Client: The target is a polymerase beta nucleotidyltransferase domain-containing protein from the Patescibacteria group.

Target sequence: MIKRKYLKEITKTICRIQPNKNAQFFIYGSSLIKKRFGDVDLGIMGDVKKVDIIKLKEEFTNSTLPYFVDVVNFNTASKAFKENVFNKKIVWIKP

Starting nanobody, numbered sequentially: EVQLLESGGGLVQPGGSLRLSCAASGRTSDISVMGWFRQAPGKGREFVATIITFLGRTYYGDSVKGRFTISRDNSKNTAYLQMNSLRAEDTAVYYCAADDIATSDYDDADDYAYWGQGTQVTVSS

Co-folded model of the target and the binder:
Amino acid sequence: MIKRKYLKEITKTICRIQPNKNAQFFIYGSSLIKKRFGDVDLGIMGDVKKVDIIKLKEEFTNSTLPYFVDVVNFNTASKAFKENVFNKKIVWIKP
Amino acid sequence: EVQLLESGGGLVQPGGSLRLSCAASGRTSDISVMGWFRQAPGKGREFVATIITFLGRTYYGDSVKGRFTISRDNSKNTAYLQMNSLRAEDTAVYYCAADDIATSDYDDADDYAYWGQGTQVTVSS
Repeated sequence: MIKRKYLKEITKTICRIQPNKNAQFFIYGSSLIKKRFGDVDLGIMGDVKKVDIIKLKEEFTNSTLPYFVDVVNFNTASKAFKENVFNKKIVWIKP
Repeated sequence: EVQLLESGGGLVQPGGSLRLSCAASGRTSDISVMGWFRQAPGKGREFVATIITFLGRTYYGDSVKGRFTISRDNSKNTAYLQMNSLRAEDTAVYYCAADDIATSDYDDADDYAYWGQGTQVTVSS
């Protein structure tokens, strides 16, 4: 499971891009379940613009995080994918 | 450090209502989830309700859905549990709980780091 210090770093990165008030961010996938994982899956939905996603991807690429942060736009994701993700463990990020 | 203080418990007749309050103090800006658990004598701790502070999303235990409502006052760092249509089976000590991480495991008491001392609710005729 991802350590709290890295969750805090991800939170700071999200805050730096100054997202819209109604944007929602959450962690999902194997980083919340498995002892070993390579990627951190970051879901984004709500009032999110394409430019914010681009900024976030750039910020994570330039960060010192030991993980690849896979940023996924849930506004365009299928209903089935959303249901599968939200039926499993997630962590909501406070921007 | 976060401290939680419950209030509003008491004796009420079946079908009656109570409102519980949980006031948070200390590092309250870090609180991402606040909720309620209850424990009846001789039983384990049961999830009642929780709210994600920055989303306003609420979750309820199956036994209280439609009767209980959790809410929060952001300006006071206080969570409320409105309990309507109370039954004898609702008799328990009610505990406020909080954590700085809001997960989808909202009904797992082990995911909450901060706890109040509890307030007694007794539903009896």

Consultant: Every structure and effect here is a computed prediction, with no laboratory measurement behind it.

Client: The first mutation is Ala102Gly in the binder's CDR3. The alanine rests against target Trp92, and their backbones hydrogen-bond. True or false: predicted binding changes very little.

Consultant: False; it deteriorates, and no reliable pose emerges. Glycine removes the methyl group and loosens the backbone, which probably unsettles that pairing. The starting sequence remains the working design.

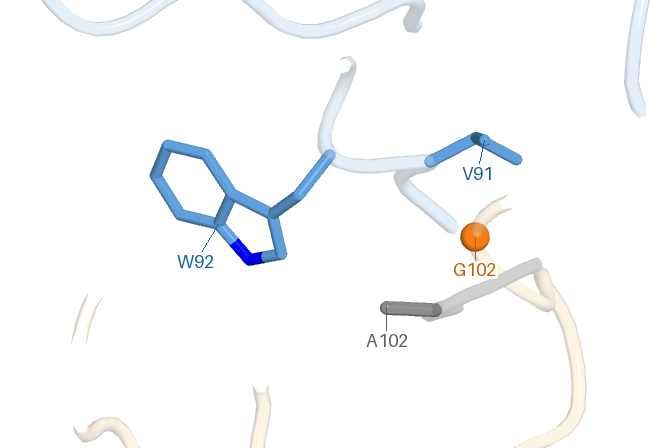
Ala102Gly beside target Val91 and Trp92, with old side chains gray, new ones orange and target residues blue. Each close-up shows one of several predicted models, with close polar atoms joined by dashes; the discussion ignores those that don't recur across predictions.

Client: Next come Phe54Asp and Arg57Lys in CDR2. Phe54 lies against target Trp92 through Pro95, while Arg57 hydrogen-bonds to target Gln24 and touches Trp92. Which way does predicted binding move?

Consultant: Sharply downward, with no dependable pose, so we keep neither. Replacing an aromatic ring with a charge may spoil the packing, and lysine lacks arginine's flat tip, but their effects cannot be separated.

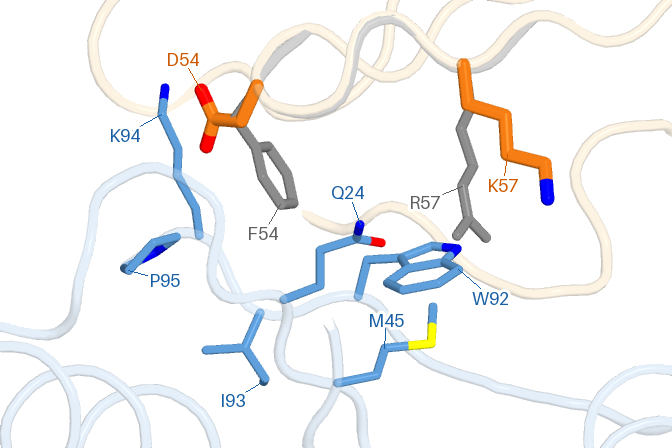
Phe54Asp and Arg57Lys laid onto the earlier pose, near target Gln24 and Trp92 through Pro95.

Client: Ser104 in CDR3 hydrogen-bonds to the target backbone at Lys88 and Ile90. Is Ser104Asn predicted to bind less well?

Consultant: No, just as well. Asparagine keeps those bonds, reaches the backbone of target Phe86 and leans on Lys89 and Ile90. Either small polar side chain seems to serve, and the working design stays unchanged.

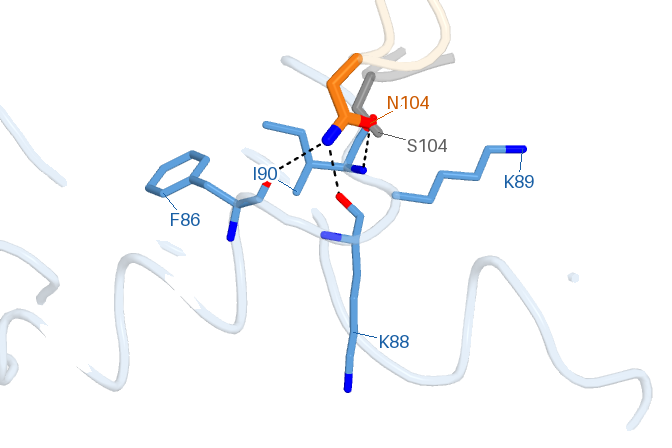
Ser104Asn with target Phe86, Lys88, Lys89 and Ile90.

Client: Now Asp99Asn, Ala102Phe and Ser104Arg together. Asp99 forms a salt bridge with target Arg4, Ala102 pairs with Trp92, and Ser104 bonds to Lys88 and Ile90. Is it true that predicted binding hardly changes?

Consultant: No, it deteriorates greatly, and the binder cannot be placed reliably. Lost charge, crowding at 102, or an arginine beside target lysines could each contribute. All are dropped.

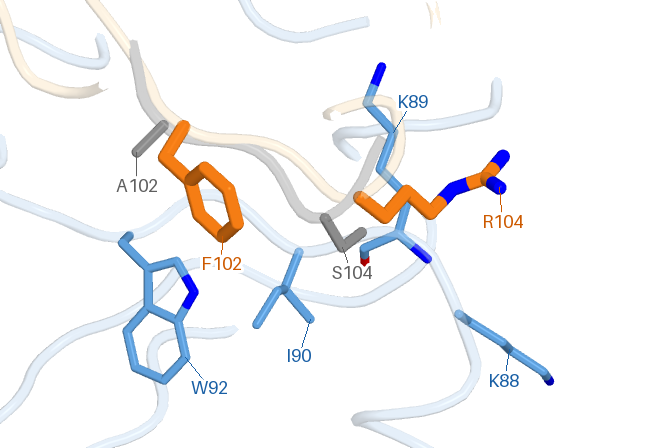
Ser104Arg and Ala102Phe laid onto the earlier pose, with target Lys88, Lys89, Ile90 and Trp92.

Client: Ser32 in CDR1 only grazes target Lys94. In which direction does Ser32Asp shift predicted binding?

Consultant: Neither. Aspartate also just brushes Lys94, so the opposite charges apparently gain little. Binder Ser29 and Ile31 lose their backbone bonds to that lysine, while Thr103 picks up target Lys89. We retain serine.

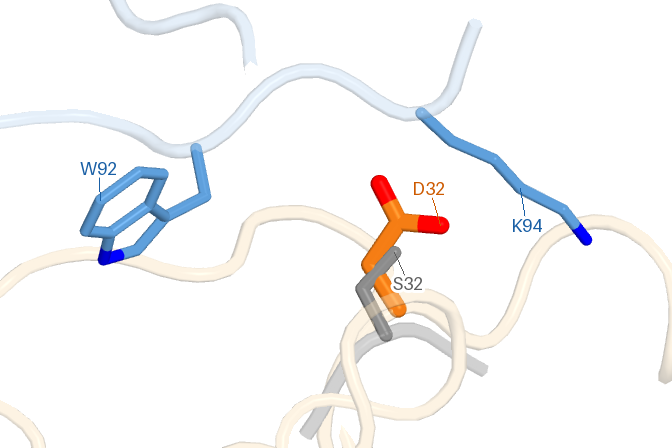
Ser32Asp near target Trp92 and Lys94.

Client: Take Ser32Trp with Tyr59Val. Ser32 skims target Lys94, and Tyr59 in CDR2 skims Trp92. Is this variant expected to bind less well?

Consultant: Yes, far less well, with no trustworthy pose. The old contacts are too light to explain that. Tryptophan may be too bulky, or Tyr59 may support its loop. Neither mutation stays.

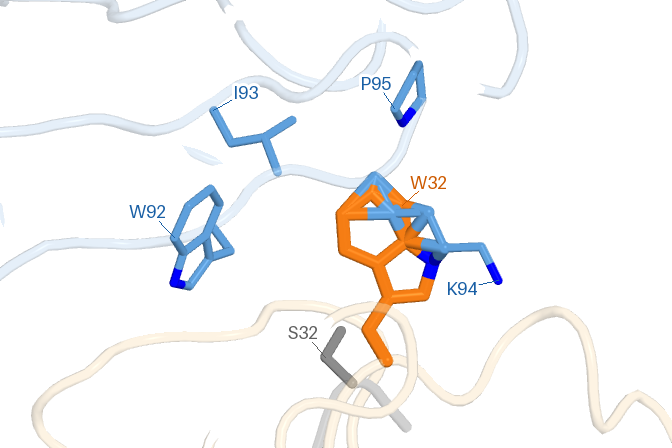
Ser32Trp near target Trp92, Ile93, Lys94 and Pro95.

Client: This step combines Ile52Ala, Leu55Ile and Tyr59Leu in CDR2. Ile52 and Leu55 press on target Trp92, Leu55 also meets Gln24, and Tyr59 lightly touches Trp92. True or false: the predicted change is minimal.

Consultant: False; modelled binding falls steeply and the pose becomes uncertain. All remain nonpolar, so the shape of the surface around Trp92 probably matters, though no single mutation can be blamed. We discard them.

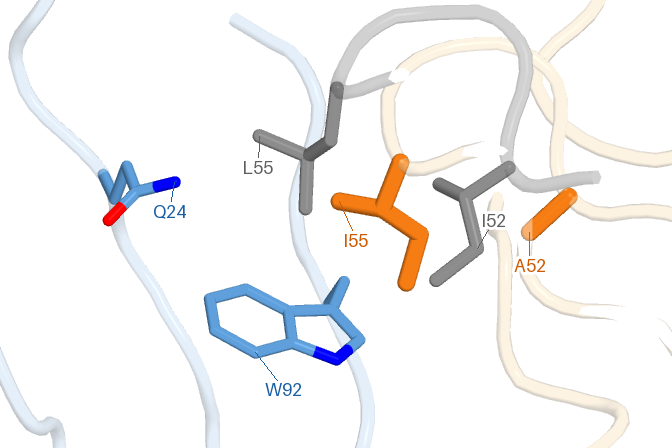
Leu55Ile and Ile52Ala with target Gln24 and Trp92.

Client: What about Ile101Leu with Ala102Ile? Ile101 lies along target Arg4, and Ala102 sits against Trp92. Does predicted binding go up or down?

Consultant: Far down, without a credible pose, so neither is kept. A branched side chain at 102 may obstruct the backbone pairing, although the leucine could contribute too.

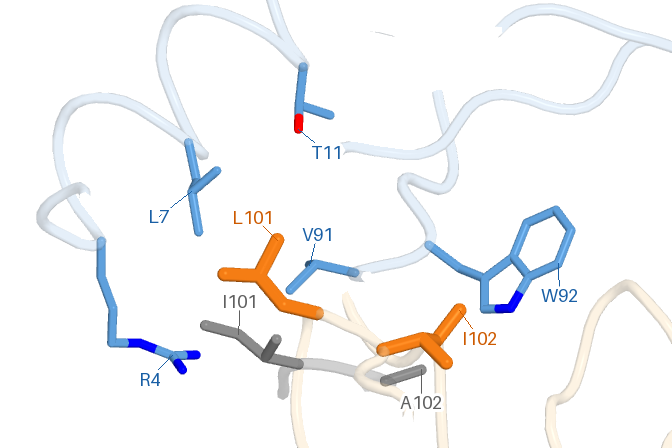
Ala102Ile and Ile101Leu with target Arg4, Leu7, Thr11, Val91 and Trp92.

Client: Asp105 in CDR3 touches target Lys89 and forms a salt bridge with it. Does Asp105Gly bind less well in the prediction?

Consultant: No, about equally well. Glycine makes no lasting contact, and binder Ile31 loses its bond to target Lys94, but Tyr59 gains a hydrogen bond to Trp92 and Ile101 reaches Leu7. The bridge appears dispensable, perhaps because water competes for it. The working design keeps aspartate.

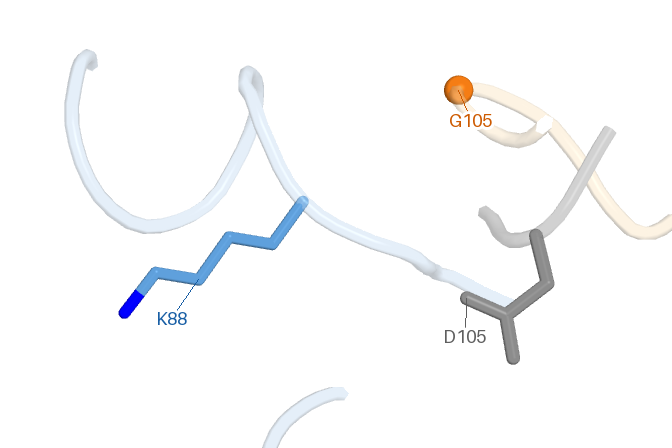
Asp105Gly near target Lys88, with the old binder laid onto the new pose.

Client: Next are Asp100Glu, Ser104Asn and Tyr112Asp, all in CDR3. Asp100 bridges to target Arg4, Ser104 bonds to Lys88 and Ile90, and Tyr112 has no stable contact. True or false: predicted binding stays much the same.

Consultant: False; it improves, and this becomes the working design. Glu100 bridges to target Lys8, while Asp112 and binder Asp110 bridge to Arg4. Asn104 keeps the backbone bonds and adds packing on Lys89 and Ile90.

Elsewhere, binder Tyr59 bonds to target Trp92 and Ile101 meets Leu7, while Ile31 lets go of Lys94 and Phe54 of Pro95. Since Ser104Asn alone made little difference, the likelier cause is a better match of acids to the target's positively charged helix.

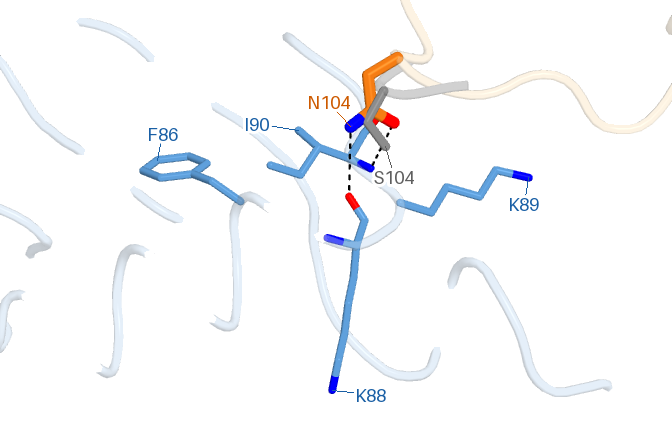
Ser104Asn with target Phe86, Lys88, Lys89 and Ile90.

Client: Ile101 now rests on target Arg4, Leu7 and Val91. Which way does Ile101Val move predicted binding?

Consultant: Neither way. Valine touches the same residues, although binder Glu100 loses its bridge to target Lys8. A slightly smaller branched side chain seems sufficient, but isoleucine stays.

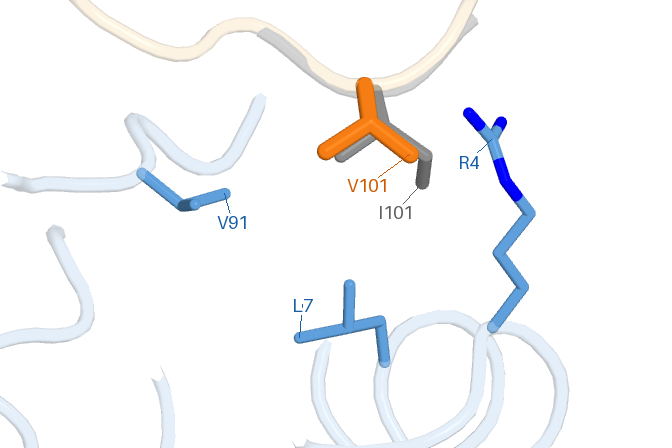
Ile101Val with target Arg4, Leu7 and Val91.

Client: Consider Ala102Trp, where alanine still pairs with target Trp92. Is the variant predicted to bind less well?

Consultant: Yes, much less well, and no convincing pose remains. This mutation comes alone, so the loss belongs to position 102. The large ring probably keeps the backbones apart. We keep alanine.

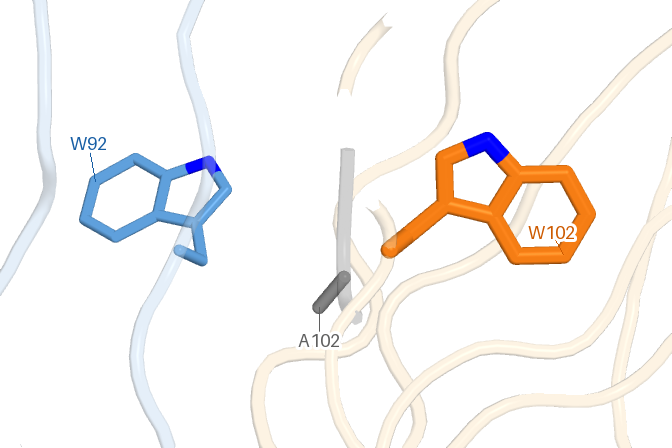
Ala102Trp beside target Trp92.

Client: Tyr106 in CDR3 has no persistent contact with the target. True or false: Tyr106Phe barely alters predicted binding.

Consultant: False; it improves, and Phe106 joins the working design. Phenylalanine makes no stable contact either, so the contacts don't explain the gain. Removing the hydroxyl might affect how the loop sits.

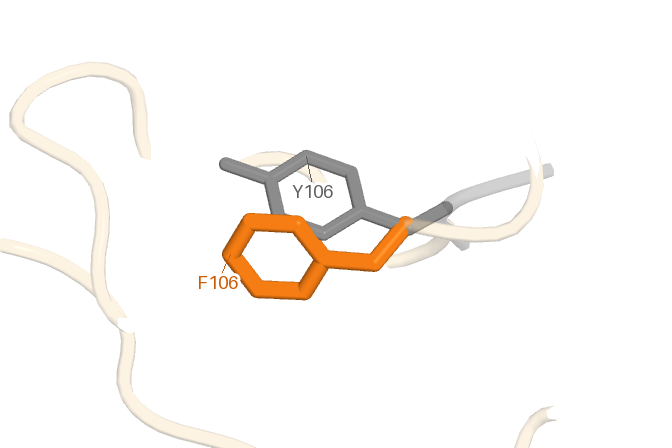
Tyr106Phe, with no target residue close enough to be drawn.

Client: Thr103 in CDR3 just brushes target Lys89, Ile90 and Val91. What direction does predicted binding take with Thr103Tyr?

Consultant: Upward. Tyrosine settles against target Leu7 and Val91, and its ring probably covers nonpolar surface that threonine is too short to fill. We carry it forward.

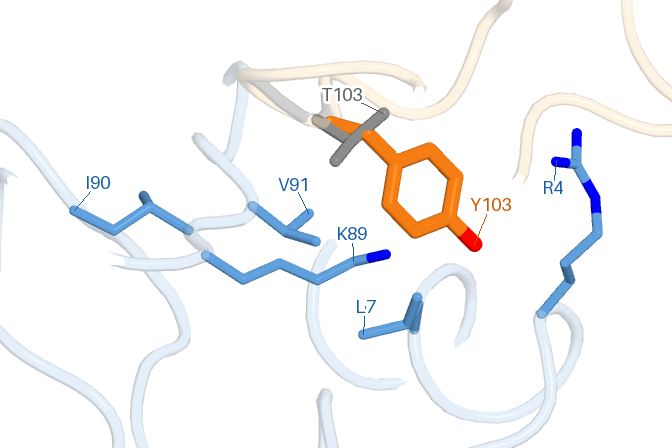
Thr103Tyr with target Arg4, Leu7, Lys89, Ile90 and Val91.

Client: Then Ala102Leu, again replacing the methyl group against target Trp92. Should we expect it to bind less well?

Consultant: Yes, predicted binding drops heavily and the pose is unresolved. Every variant with a larger residue here fares badly, and glycine also loses ground. The site seems to need a small side chain with a steady backbone, so alanine remains.

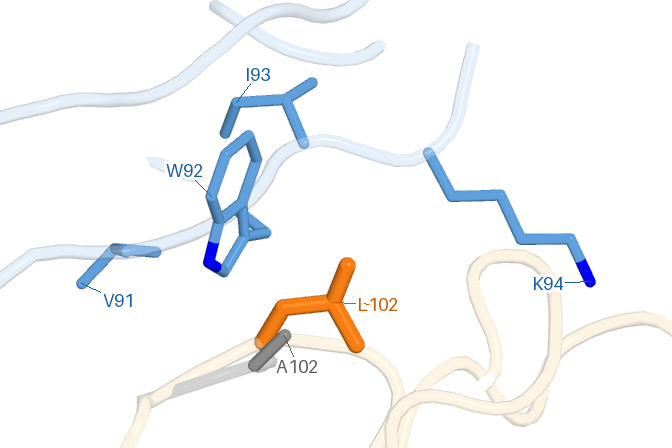
Ala102Leu with target Val91, Trp92, Ile93 and Lys94.

Client: This step pairs Ser32Asp with Arg57Tyr. Ser32 grazes target Lys94, and Arg57 hydrogen-bonds to Gln24 and touches Trp92. Is it true that predicted binding changes little?

Consultant: No, it improves, and both enter the working design. Tyr57 preserves the hydrogen bond and lies against both Gln24 and Trp92. Asp32 now rests on Lys94, and binder Tyr103 extends to target Leu32 and Lys89. Ser32Asp alone made little difference earlier, which points toward the tyrosine's packing, but Arg57Tyr is not tested alone.

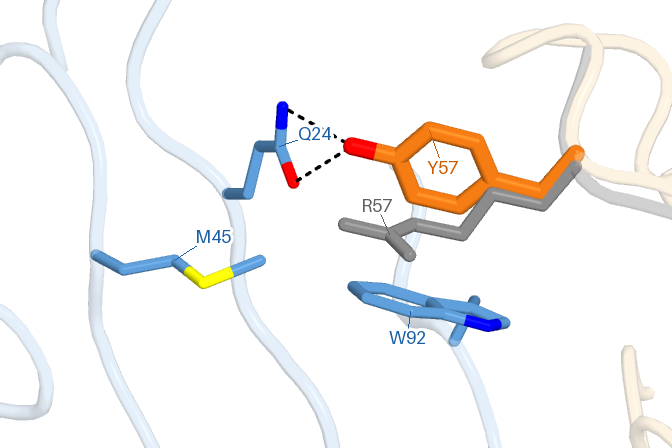
Arg57Tyr with target Gln24, Met45 and Trp92.

Client: Now Asp32Tyr, Tyr103Gly and Asn104Ser. Asp32 touches target Lys94; Tyr103 covers Leu7, Leu32, Lys89 and Val91; Asn104 bonds to Lys88 and Ile90 and leans on Lys89. Which way does predicted binding go?

Consultant: Downward, so none is kept. Tyr32 still touches Lys94, but Gly103 only skims Ile90 and Val91, and Ser104 bonds only to Ile90. Binder Tyr57 loses its packing on target Gln24 and Ile101 on Lys8, though Glu100 gains a bridge to Arg4. Losing the ring at 103 is a plausible cause, but it is not isolated.

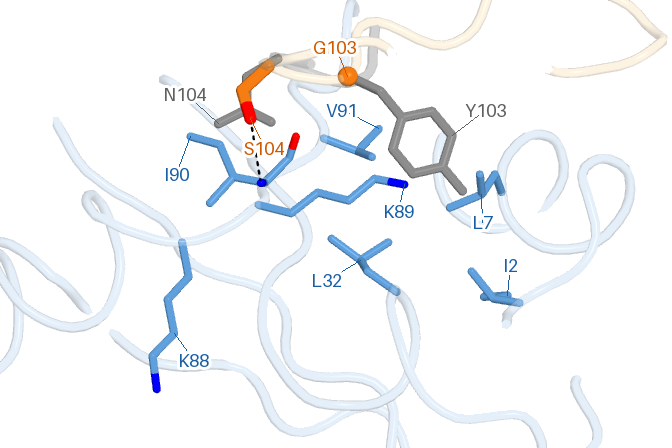
Asn104Ser and Tyr103Gly with target Ile2, Leu7, Leu32 and Lys88 through Val91.

Client: Asp112 sits against target Arg4 in a salt bridge. Is Asp112Tyr predicted to bind less well?

Consultant: Yes, far less well, so aspartate stays. Tyrosine makes no lasting contact. Binder Asp32 also loses target Lys94, Tyr57 its packing on Gln24, and Tyr59 its bond to Trp92. This reversal suggests that the acid steadies the wider interface and contributed to the gain when it was introduced.

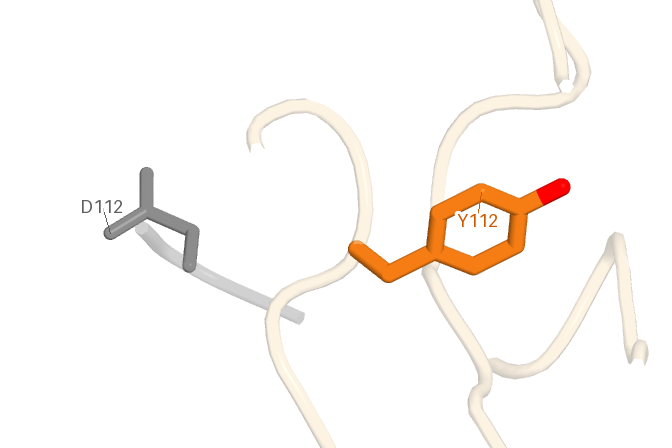
Asp112Tyr with the old binder laid onto the new pose, and no target residue close enough to be drawn.

Client: Which design comes out best overall?

Consultant: The one carrying Ser32Asp, Arg57Tyr, Asp100Glu, Thr103Tyr, Ser104Asn, Tyr106Phe and Tyr112Asp. It is predicted to bind far better than the start, with a confidently modelled interface.

Final sequence: EVQLLESGGGLVQPGGSLRLSCAASGRTSDIDVMGWFRQAPGKGREFVATIITFLGYTYYGDSVKGRFTISRDNSKNTAYLQMNSLRAEDTAVYYCAADEIAYNDFDDADDDAYWGQGTQVTVSS

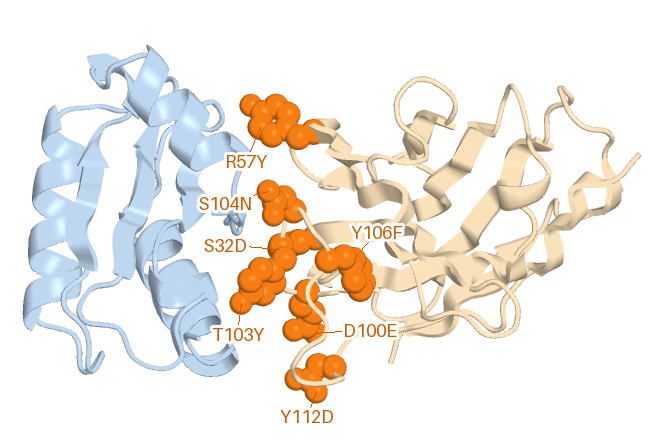
The final complex, with the target pale blue, the binder pale orange and side chains that differ from the start as orange spheres.

Client: What does this target want from a binder?

Consultant: The predictions favor a CDR3 that pairs its backbone with the target loop at Ile90 and Trp92. That calls for alanine at binder position 102 and a small polar residue, serine or asparagine, at 104. Isoleucine or valine at 101 and tyrosine at 103 cover target Leu7 and Val91. Phenylalanine is preferred at 106, for unclear reasons.

Around target Trp92, they favor closely fitted nonpolar and aromatic residues: binder Ile52, Phe54, Leu55, Tyr57 and Tyr59, with Tyr57 also bonding to Gln24. Facing target Arg4 and Lys8, they favor acids at binder positions 99, 100 and 112, with the clearest evidence for Asp112. The bridge from binder Asp105 appears optional.

They argue against glycine or bulk at 102, losing the acid at 112, and combinations that strip the ring from 103 or pare down the CDR2 surface around target Trp92.